Designing a helical minibinder for a MinD/ParA family protein

How does a small helical protein hold a surface that is greasy in one place and charged in the next? That is the problem posed here by the target, a MinD/ParA family protein from Nitrososphaerota, whose sequence may be one domain of the whole. Proteins of this family are ATPases, many of which help position structures inside cells. No measurement of affinity supports what follows: the structures and the binding outcomes alike are computed predictions.

Target sequence: MTLNIAVHSFKGGTGKSTITANLAVLLALEGRRVGVLDLDLAGPGLHVLFEMTPDEIKHTLNDYLLGLCSSEDIAIDLTEKMNLKQGSLVFVPASFKAEDIIKVLSKGYEIGMFRDALAVISRLHRLDYMIIDTHPGIEKSTLVSMGICDMNIIISRMDSQDIFGTGVMLEVTRVLEKPQILIANMIPPGVDKEKVRARLETLFNAKVITAIPFYTEILRALSSEVFVLKNPNHDFSTALRPAIEALEVKANLP

Starting binder, 93 residues: DRDFDDIISLLFNNDTFDPLLKIIKKFISVVGDDDSDDDDFDPIFEEFESLAVEVEKLRKQSDDEDEKKALKLLLKLVQRMMPFLERQISSFQ

Computed backbone of the complex, before any changes:
């Protein structure tokens, strides 16, 4: 049984794609079979993080949603590229070509086609986890993914609009009776992250599983690599471990 | 669940959610305006109250069971959103 996880944020620039990619790789390094899917159809970025070349991408999620290929054709095995010894990683890219983006966005979000793709890919690759990077914002496709996934991760920065937008997303997950994990990210230098965590927990009446400081090293990578591969002991990598543990607890519940 | 997917589609993939989304966007815009004060939210809470009345009216008039369930979820969202947002305004003062 695959645990389907959607990763959300109200605003762009929260580190959502970075966290998505690094969580997927951390699970795979621990021997899990992991899928990662780029559902940010308006602004895909996971292919950059995984250092994909055009020749490595034959079909995208866009191609499938447009009826141009089967769901069996869109997952790319990255296990060897990521040098994984025991686990596995498959990646479902979104197209970065303007024509493909426009076509899919005008067509809208198809729950049935999307859910069918998740089921086929998960069965074909015997996935333990499928981690889905969503488009930022309170958009129809983002809200649909909240409803159809087993678990939601919501990433928030500290500005007032992002806090309110995060709260809206939380209330949606509560009405839909879907579990969620909160991550506070990009906490500014000199700010006490534990005070931030405590304040957010009070505001949201929900646990903040980890509070992650801003790290210049990750910004300088320009979202062009999976940081934990070269930096497994960095504070960023260890800060993600509570989220990994929460996902593993959920995956093992009857 | 196929039935749940249909309800989610009615709620989010068509125009059913759009009135609530518009009110939420107005709210968040006021939050981002440094010149705003607490009184600027009063018309927005009136919109939430009006939407709740309209959603319940549409739910009672509908003869489609999936639509009724989607409207019930929308009503729950409207009803939870107001006190949550009121509490958040107070904590930012």
């Amino acid at each position: 049984m695959t645990l389907n996880i959607a990763v959300h944020s109200f605003k762009g620039g929260t580190g959502k794609s970075t966290i998505t990619a690094n969580l997927a790789v951390l699970l795979a390094l621990e021997g899990r079979r992991v899928g990662v899917l780029d559902l940010d159809l308006a602004g895909p970025g996971l292919h950059v993080l995984f250092e994909m070349t055009p020749d490595e991408i034959k079909h995208t999620l866009n191609d499938y949603l447009l009826g141009l290929c089967s769901s069996e054709d869109i997952a790319i095995d990255l296990t060897e590229k990521m040098n994984l010894k025991q686990g596995s990683l498959v990646f479902v890219p979104a197209s970065f070509k303007a024509e493909d983006i426009i076509k899919v966005l005008s067509k809208g979000y198809e729950i049935g086609m999307f859910r069918d793709a998740l089921a086929v890919i998960s069965r074909l690759h015997r996935l333990d986890y499928m981690i889905i990077d969503t488009h930022p914002g309170i958009e129809k496709s983002t809200l649909v993914s909240m409803g159809i996934c087993d678990m939601n991760i919501i990433i928030s920065r500290m500005d007032s609009q992002d806090i309110f937008g995060t709260g809206v997303m939380l209330e949606v997950t509560r009405v839909l009776e879907k579990p969620q994990i909160l991550i506070a990210n990009m906490i500014p230098p000199g700010v006490d992250k534990e005070k931030v965590r405590a304040r957010l927990e009070t505001l949201f009446n929900a646990k903040v599983i980890t509070a992650i400081p801003f790290y210049t090293e990750i910004l300088r990578a320009l979202s062009s690599e999976v940081f934990v591969l070269k930096n497994p002991n960095h504070d960023f990598s260890t800060a993600l471990r509570p989220a990994i543990e929460a996902l593993e607890v959920k995956a093992n519940l009857p | 669940d196929r039935d749940f997917d249909d309800i989610i589609s009615l709620l989010f993939n068509n125009d059913t959610f759009d009135p609530l989304l518009k009110i939420i966007k107005k709210f968040i815009s006021v939050v981002g305006d440094d010149d705003s004060d607490d009184d600027d939210f009063d018309p927005i809470f009136e919109e939430f109250e009006s939407l709740a009345v309209e959603v319940e009216k549409l739910r009672k008039q509908s003869d489609d069971e999936d639509e009724k369930k989607a409207l019930k979820l929308l009503l729950k969202l409207v009803q939870r959103m107001m006190p949550f947002l009121e509490r958040q305004i107070s904590s930012f003062q």

The target's site offers nonpolar side chains, among them Ile111, Leu143, Phe164, Val168, Val172, Val175 and Leu176. Between them sit basic Arg115, Lys140 and Lys178, and acidic Glu171. The binder meets this surface with its helices 1, 2 and 4. Each trial below is compared with the parent, the best design so far.

1. Problem: In helix 4, what does M81E do, trading a nonpolar side chain for an acid? Solution: The swap is predicted to impair binding severely, so the parent stays. Met81 packs against the target's Val168 and Glu171, whereas Glu81 makes only marginal contact there and with Val172. A likely reason is that an acid suits neither a nonpolar valine nor another acid.

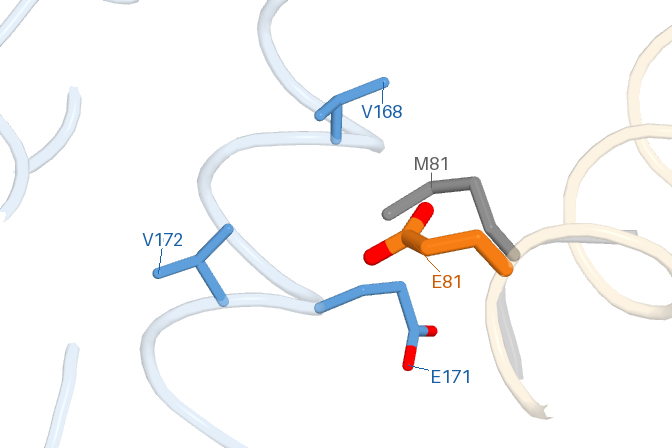
Close-up of M81E, with the old side chain in gray, the new one in orange and the target's Val168, Glu171 and Val172 in blue. Each close-up shows one of several predicted models, with close polar atoms joined by dashes; a bond that most other predictions lack is treated as absent in the text.

2. Problem: Also in helix 4, what if a basic residue becomes a large aromatic one, K76F? Solution: Computed binding goes down sharply, and the parent is kept. Lys76 packs on the target's Val175. The model cannot place Phe76 with confidence, so the contacts leave the size of the drop unexplained.

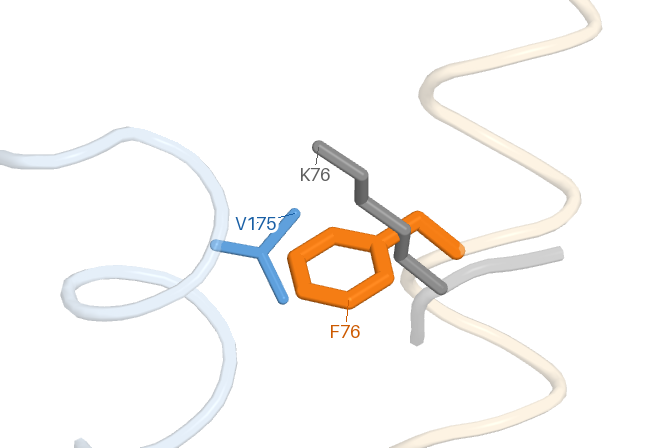
Close-up of K76F beside the target's Val175.

3. Problem: Two swaps now arrive together, N13L in helix 1 and M81N in helix 4. What is their joint effect? Solution: The pair is predicted to be strongly deleterious, and neither swap is carried forward. Asn13 hydrogen-bonds to the backbone of the target's Tyr109, and Met81 packs on Val168 and Glu171. Neither new side chain is placed confidently, and this trial cannot divide the blame between them.

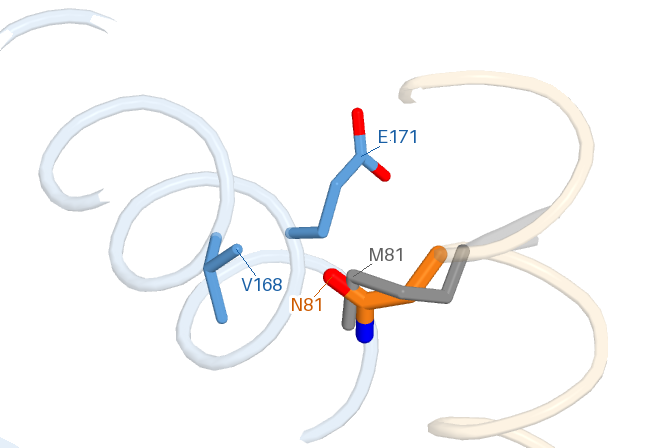
Close-up of M81N, with the target's Val168 and Glu171.

4. Problem: How much does the shape of an aliphatic side chain matter in helix 1, when I8L is made? Solution: Hardly at all: the swap is predicted to be about neutral, and the parent remains. Ile8 touches the target's Ile111 and Leu176, while Leu8 rests on Gly147 instead. Both side chains are nonpolar and of equal size, which may be why little changes.

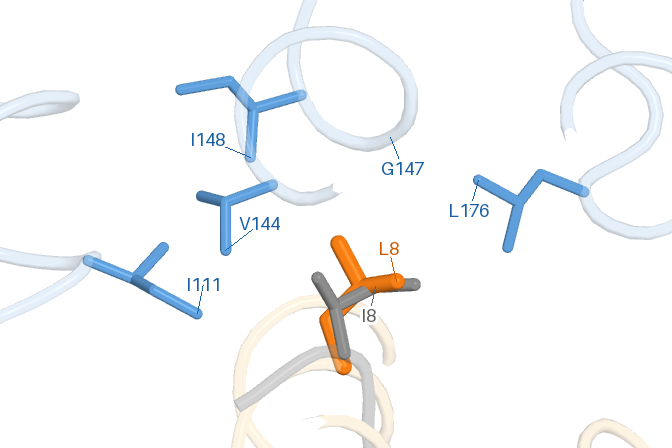
Close-up of I8L among the target's Ile111, Val144, Gly147, Ile148 and Leu176.

5. Problem: What does L77M, one nonpolar residue for another in helix 4, do to the parent? Solution: It is predicted to improve binding, and the design carrying it becomes the new parent. Leu77 packs on the target's Val172 and Val175; Met77 keeps Val175 and reaches Leu176. Binder residues Ile28 and Ile89 also gain contact with Phe164, though Ile8 loses Leu176. Methionine's flexible, nonpolar chain probably suits this greasy patch.

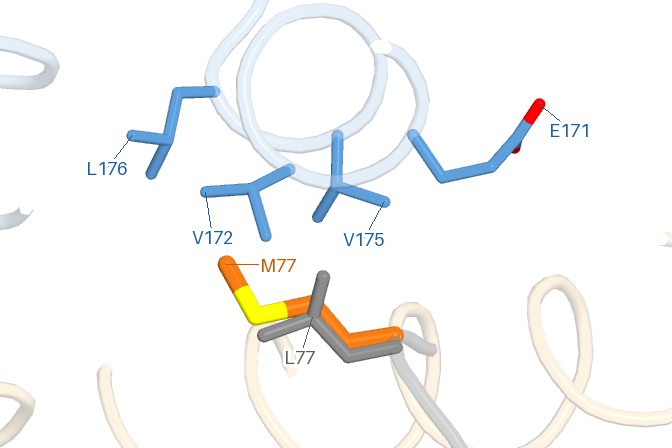
Close-up of L77M with the target's Glu171, Val172, Val175 and Leu176.

6. Problem: Near the start of helix 1, can an aromatic residue give way to a basic one, F4R? Solution: By itself the swap makes a far poorer predicted binder, so the parent stands. Phe4 packs on the target's Lys178. Arg4 instead hydrogen-bonds to the backbone of Leu176, but brings a like charge close to Lys178. Elsewhere, the binder's Asp15 loses its salt bridge with Lys140 while Asp6 gains one with Arg115. These mixed changes do not settle why the drop is so large.

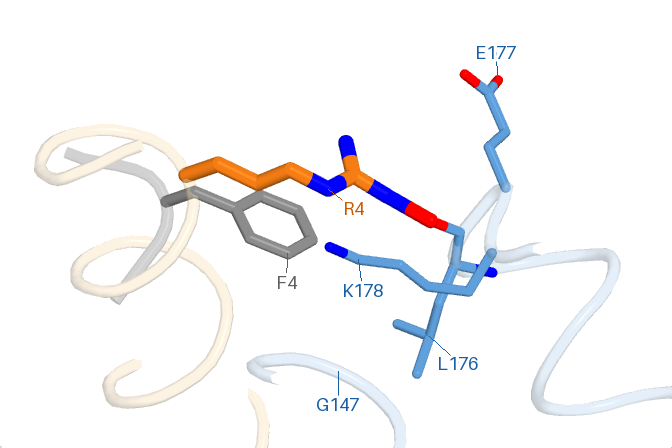
Close-up of F4R near the target's Gly147, Leu176, Glu177 and Lys178.

7. Problem: What if F4R is made again, now alongside S9D in helix 1 and S62A in a loop? Solution: Together the three are predicted to be beneficial, and all are carried into the new parent. Arg4 makes the same contacts as it did alone, so the difference must involve its companions. Ser9 has only a marginal contact with the target's Ile111, on which Asp9 packs; residue 62 has no steady target contact before or after. An added acid may suit this partly basic neighbourhood, but the trial does not separate S9D from S62A.

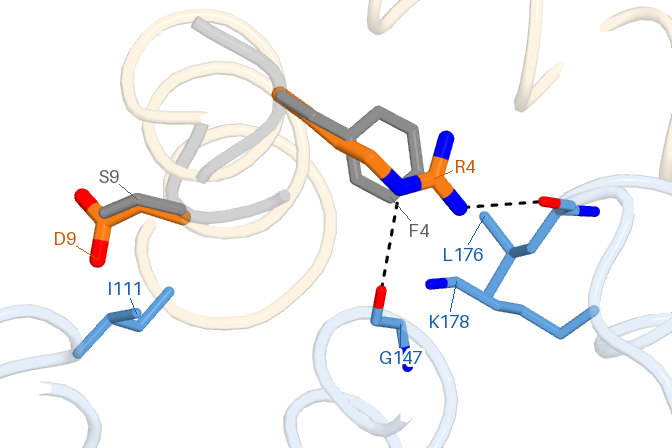
Close-up of F4R and S9D with the target's Ile111, Gly147, Leu176 and Lys178.

8. Problem: What happens when methionine enters twice, as I24M in helix 2 and Q88M in helix 4? Solution: Computed binding goes up, and both swaps join the parent. Ile24 packs on the target's Val168, and Met24 adds Ile138. Gln88 packs on Phe164 and Leu203 and hydrogen-bonds to the backbone of Leu203; Met88 gives up that bond but packs on Phe164, Gly167, Leu203 and Phe204. Wider nonpolar contact is the likely gain, with the two contributions unseparated.

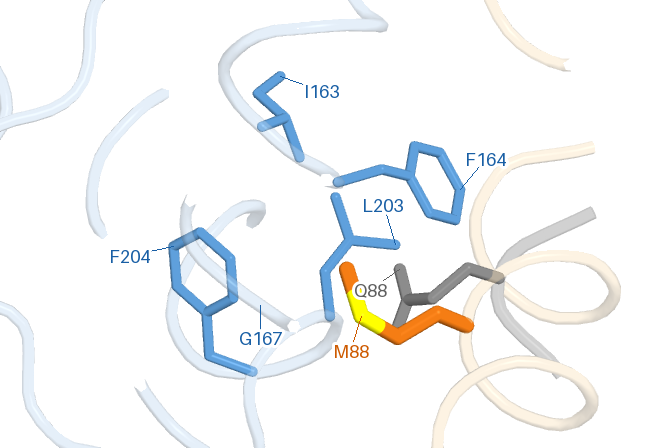
Close-up of Q88M with the target's Ile163, Phe164, Gly167, Leu203 and Phe204.

9. Problem: Consider D5G in helix 1, M24Y in helix 2 and R80M in helix 4, all at once. Can the parent absorb them? Solution: The trio is predicted to impair binding severely, and none is kept. Asp5 has a salt bridge with the target's Arg115, and Arg80 has one with Glu171; both bridges vanish. Tyr24 still packs on Ile138 and Val168, as Met24 does. Losing two charge pairs may explain much of the drop, though no swap is tested alone.

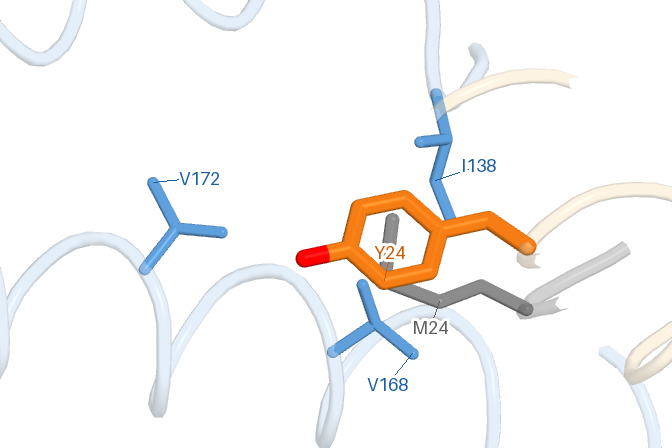
Close-up of M24Y with the target's Ile138, Val168 and Val172.

10. Problem: The parent has changed since M81E was first tried. Does the same swap fare differently now? Solution: It is again a poorer predicted binder, this time by a plain rather than a large margin, and the parent is unchanged. Glu81 still packs on the target's Val168 and Glu171, as Met81 does. What remains unfavorable, presumably, is the acid's charge beside those two residues. The binder's Arg4 also loses its hydrogen bond to the backbone of Gly147.

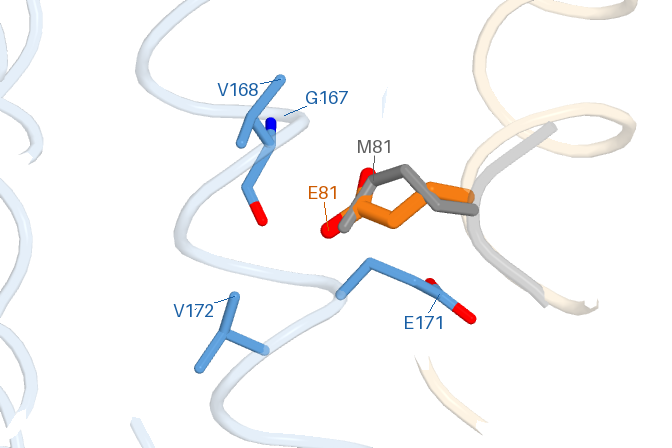
Close-up of M81E in the later parent, with the target's Gly167, Val168, Glu171 and Val172.

11. Problem: In helix 2, does it matter which basic residue is present, as K25R asks? Solution: Apparently not: the swap is predicted to be about neutral, and the parent keeps its lysine. Lys25 packs on the target's Ile138 and forms a salt bridge with Glu139. Arg25 hydrogen-bonds to the backbone of Ile138 instead. The positive charge is preserved, which may be why the change is tolerated.

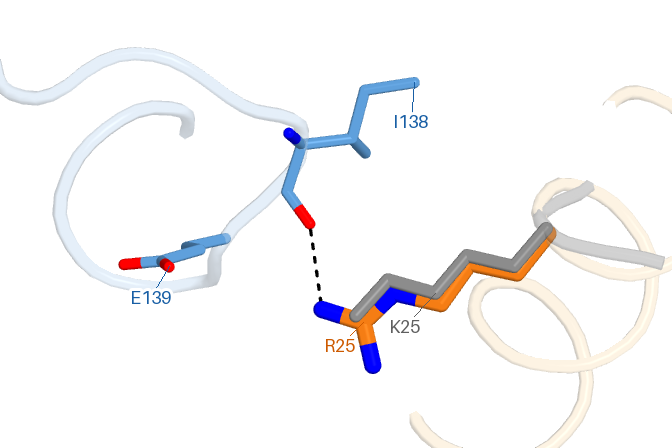
Close-up of K25R with the target's Ile138 and Glu139.

12. Problem: What does G32S in helix 2 do when paired with M81E? Solution: The pair is predicted to be deleterious, and the parent stays. Gly32 barely meets the target, while Ser32 gains a hydrogen bond to Gln161. Glu81 keeps the contacts of Met81. Since M81E alone gives a similar drop in this parent, the new hydrogen bond brings no visible rescue.

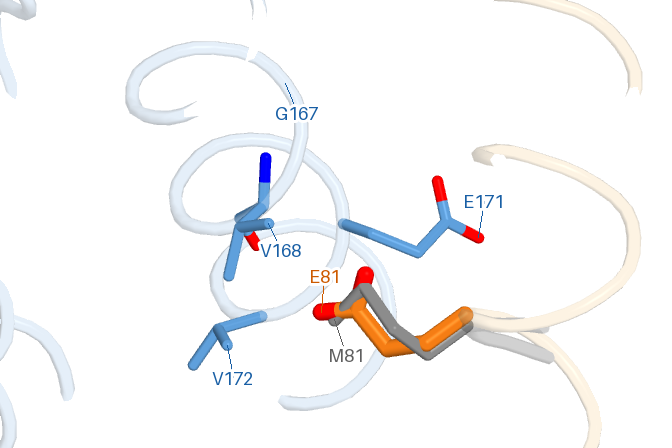
Close-up of M81E from the pair with G32S, showing the target's Gly167, Val168, Glu171 and Val172.

13. Problem: Now D5R in helix 1 accompanies M81E. What does reversing a charge cost? Solution: Computed binding goes down sharply, further than with M81E alone, and neither swap is kept. Asp5 has a salt bridge with the target's Arg115; Arg5 sets a like charge against it. That repulsion probably accounts for the extra loss, even though the binder's Asp9 picks up a salt bridge with Arg115.

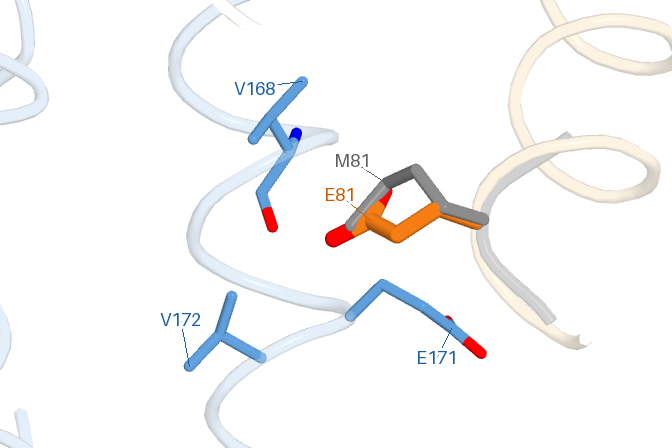
Close-up of M81E from the pair with D5R, showing the target's Val168, Glu171 and Val172.

14. Problem: What if M81E is joined by L85H, another change in helix 4? Solution: This pair, too, is a far poorer predicted binder, falling below M81E alone, and the parent remains. Leu85 packs on the target's Val168, while His85 scarcely reaches it. Replacing a nonpolar side chain with a more polar one beside valine is a plausible reason for the added loss.

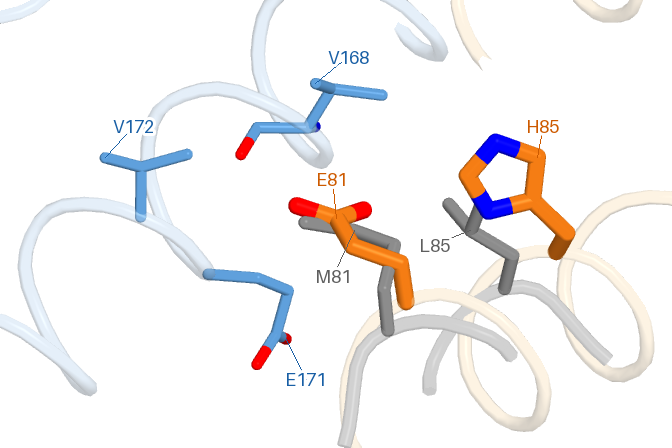
Close-up of M81E and L85H with the target's Val168, Glu171 and Val172.

15. Problem: Is the acid's charge the whole difficulty at position 81, or does neutral M81N fare better? Solution: M81N alone is also predicted to impair binding, by a plain margin, and the parent holds. Asn81 keeps the target's Glu171 but loses Val168. Charge therefore cannot be the whole story; polarity beside Val168 seems unfavorable as well. The binder's Asp15 regains a salt bridge with Lys140, without visible rescue.

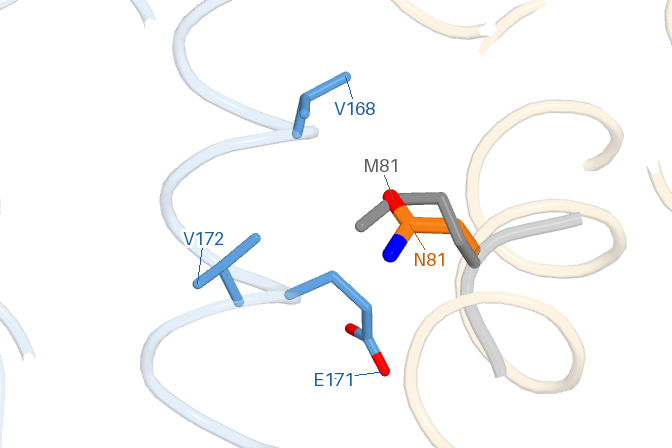
Close-up of M81N with the target's Val168, Glu171 and Val172.

16. Problem: Can histidine stand in for arginine in helix 4, when R80H comes with M81E? Solution: Together they are predicted to be deleterious, and the parent is retained. Arg80 has a salt bridge with the target's Glu171 and packs on Val175; His80 keeps a hydrogen bond to Glu171 and packs on both. The drop resembles that of M81E alone, so any separate effect of R80H stays unresolved.

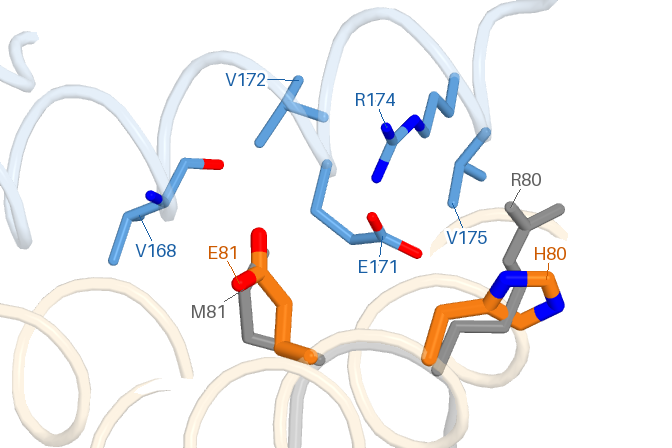
Close-up of R80H and M81E with the target's Val168, Glu171, Val172, Arg174 and Val175.

The best design is therefore the parent formed in trial 8, carrying F4R, S9D, I24M, S62A, L77M and Q88M. It is predicted to bind far better than the starting design.

Final binder: DRDRDDIIDLLFNNDTFDPLLKIMKKFISVVGDDDSDDDDFDPIFEEFESLAVEVEKLRKQADDEDEKKALKLLLKMVQRMMPFLERMISSFQ

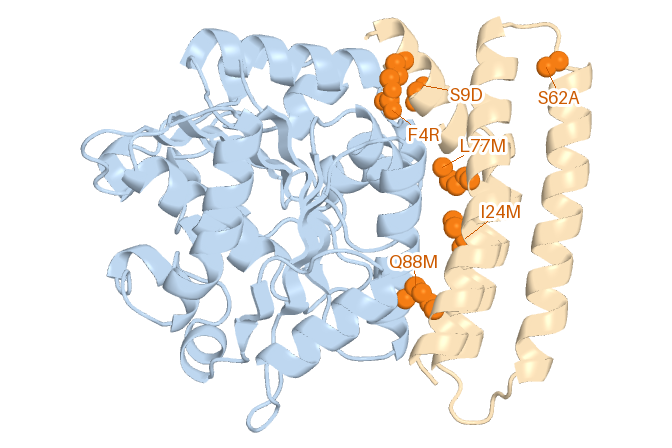
The whole final complex, with the target in pale blue, the binder in pale orange and the side chains that differ from the start as orange spheres.

What does this target want from a binder? The predictions favor a nonpolar face on helix 4, with methionine at 77 and 81 and leucine at 85, set against the target's Val168, Val172 and Val175. Position 81 gives the firmest warning: glutamate and asparagine each lower computed binding when tried alone. Methionines at 24 and 88 are favored as a pair, and position 8 accepts either isoleucine or leucine.

Around this greasy core, charges should be matched. An acid at 5 faces the target's Arg115, and a base at 25, lysine or arginine, sits near Glu139. Arginine at 80 pairs with Glu171, though its replacements were only tried in company. Arginine at 4 is favored only together with S9D and S62A, so it should not be copied alone. The predictions advise against polar residues at 81, a positive charge at 5 and phenylalanine at 76, the last for reasons the contacts do not reveal.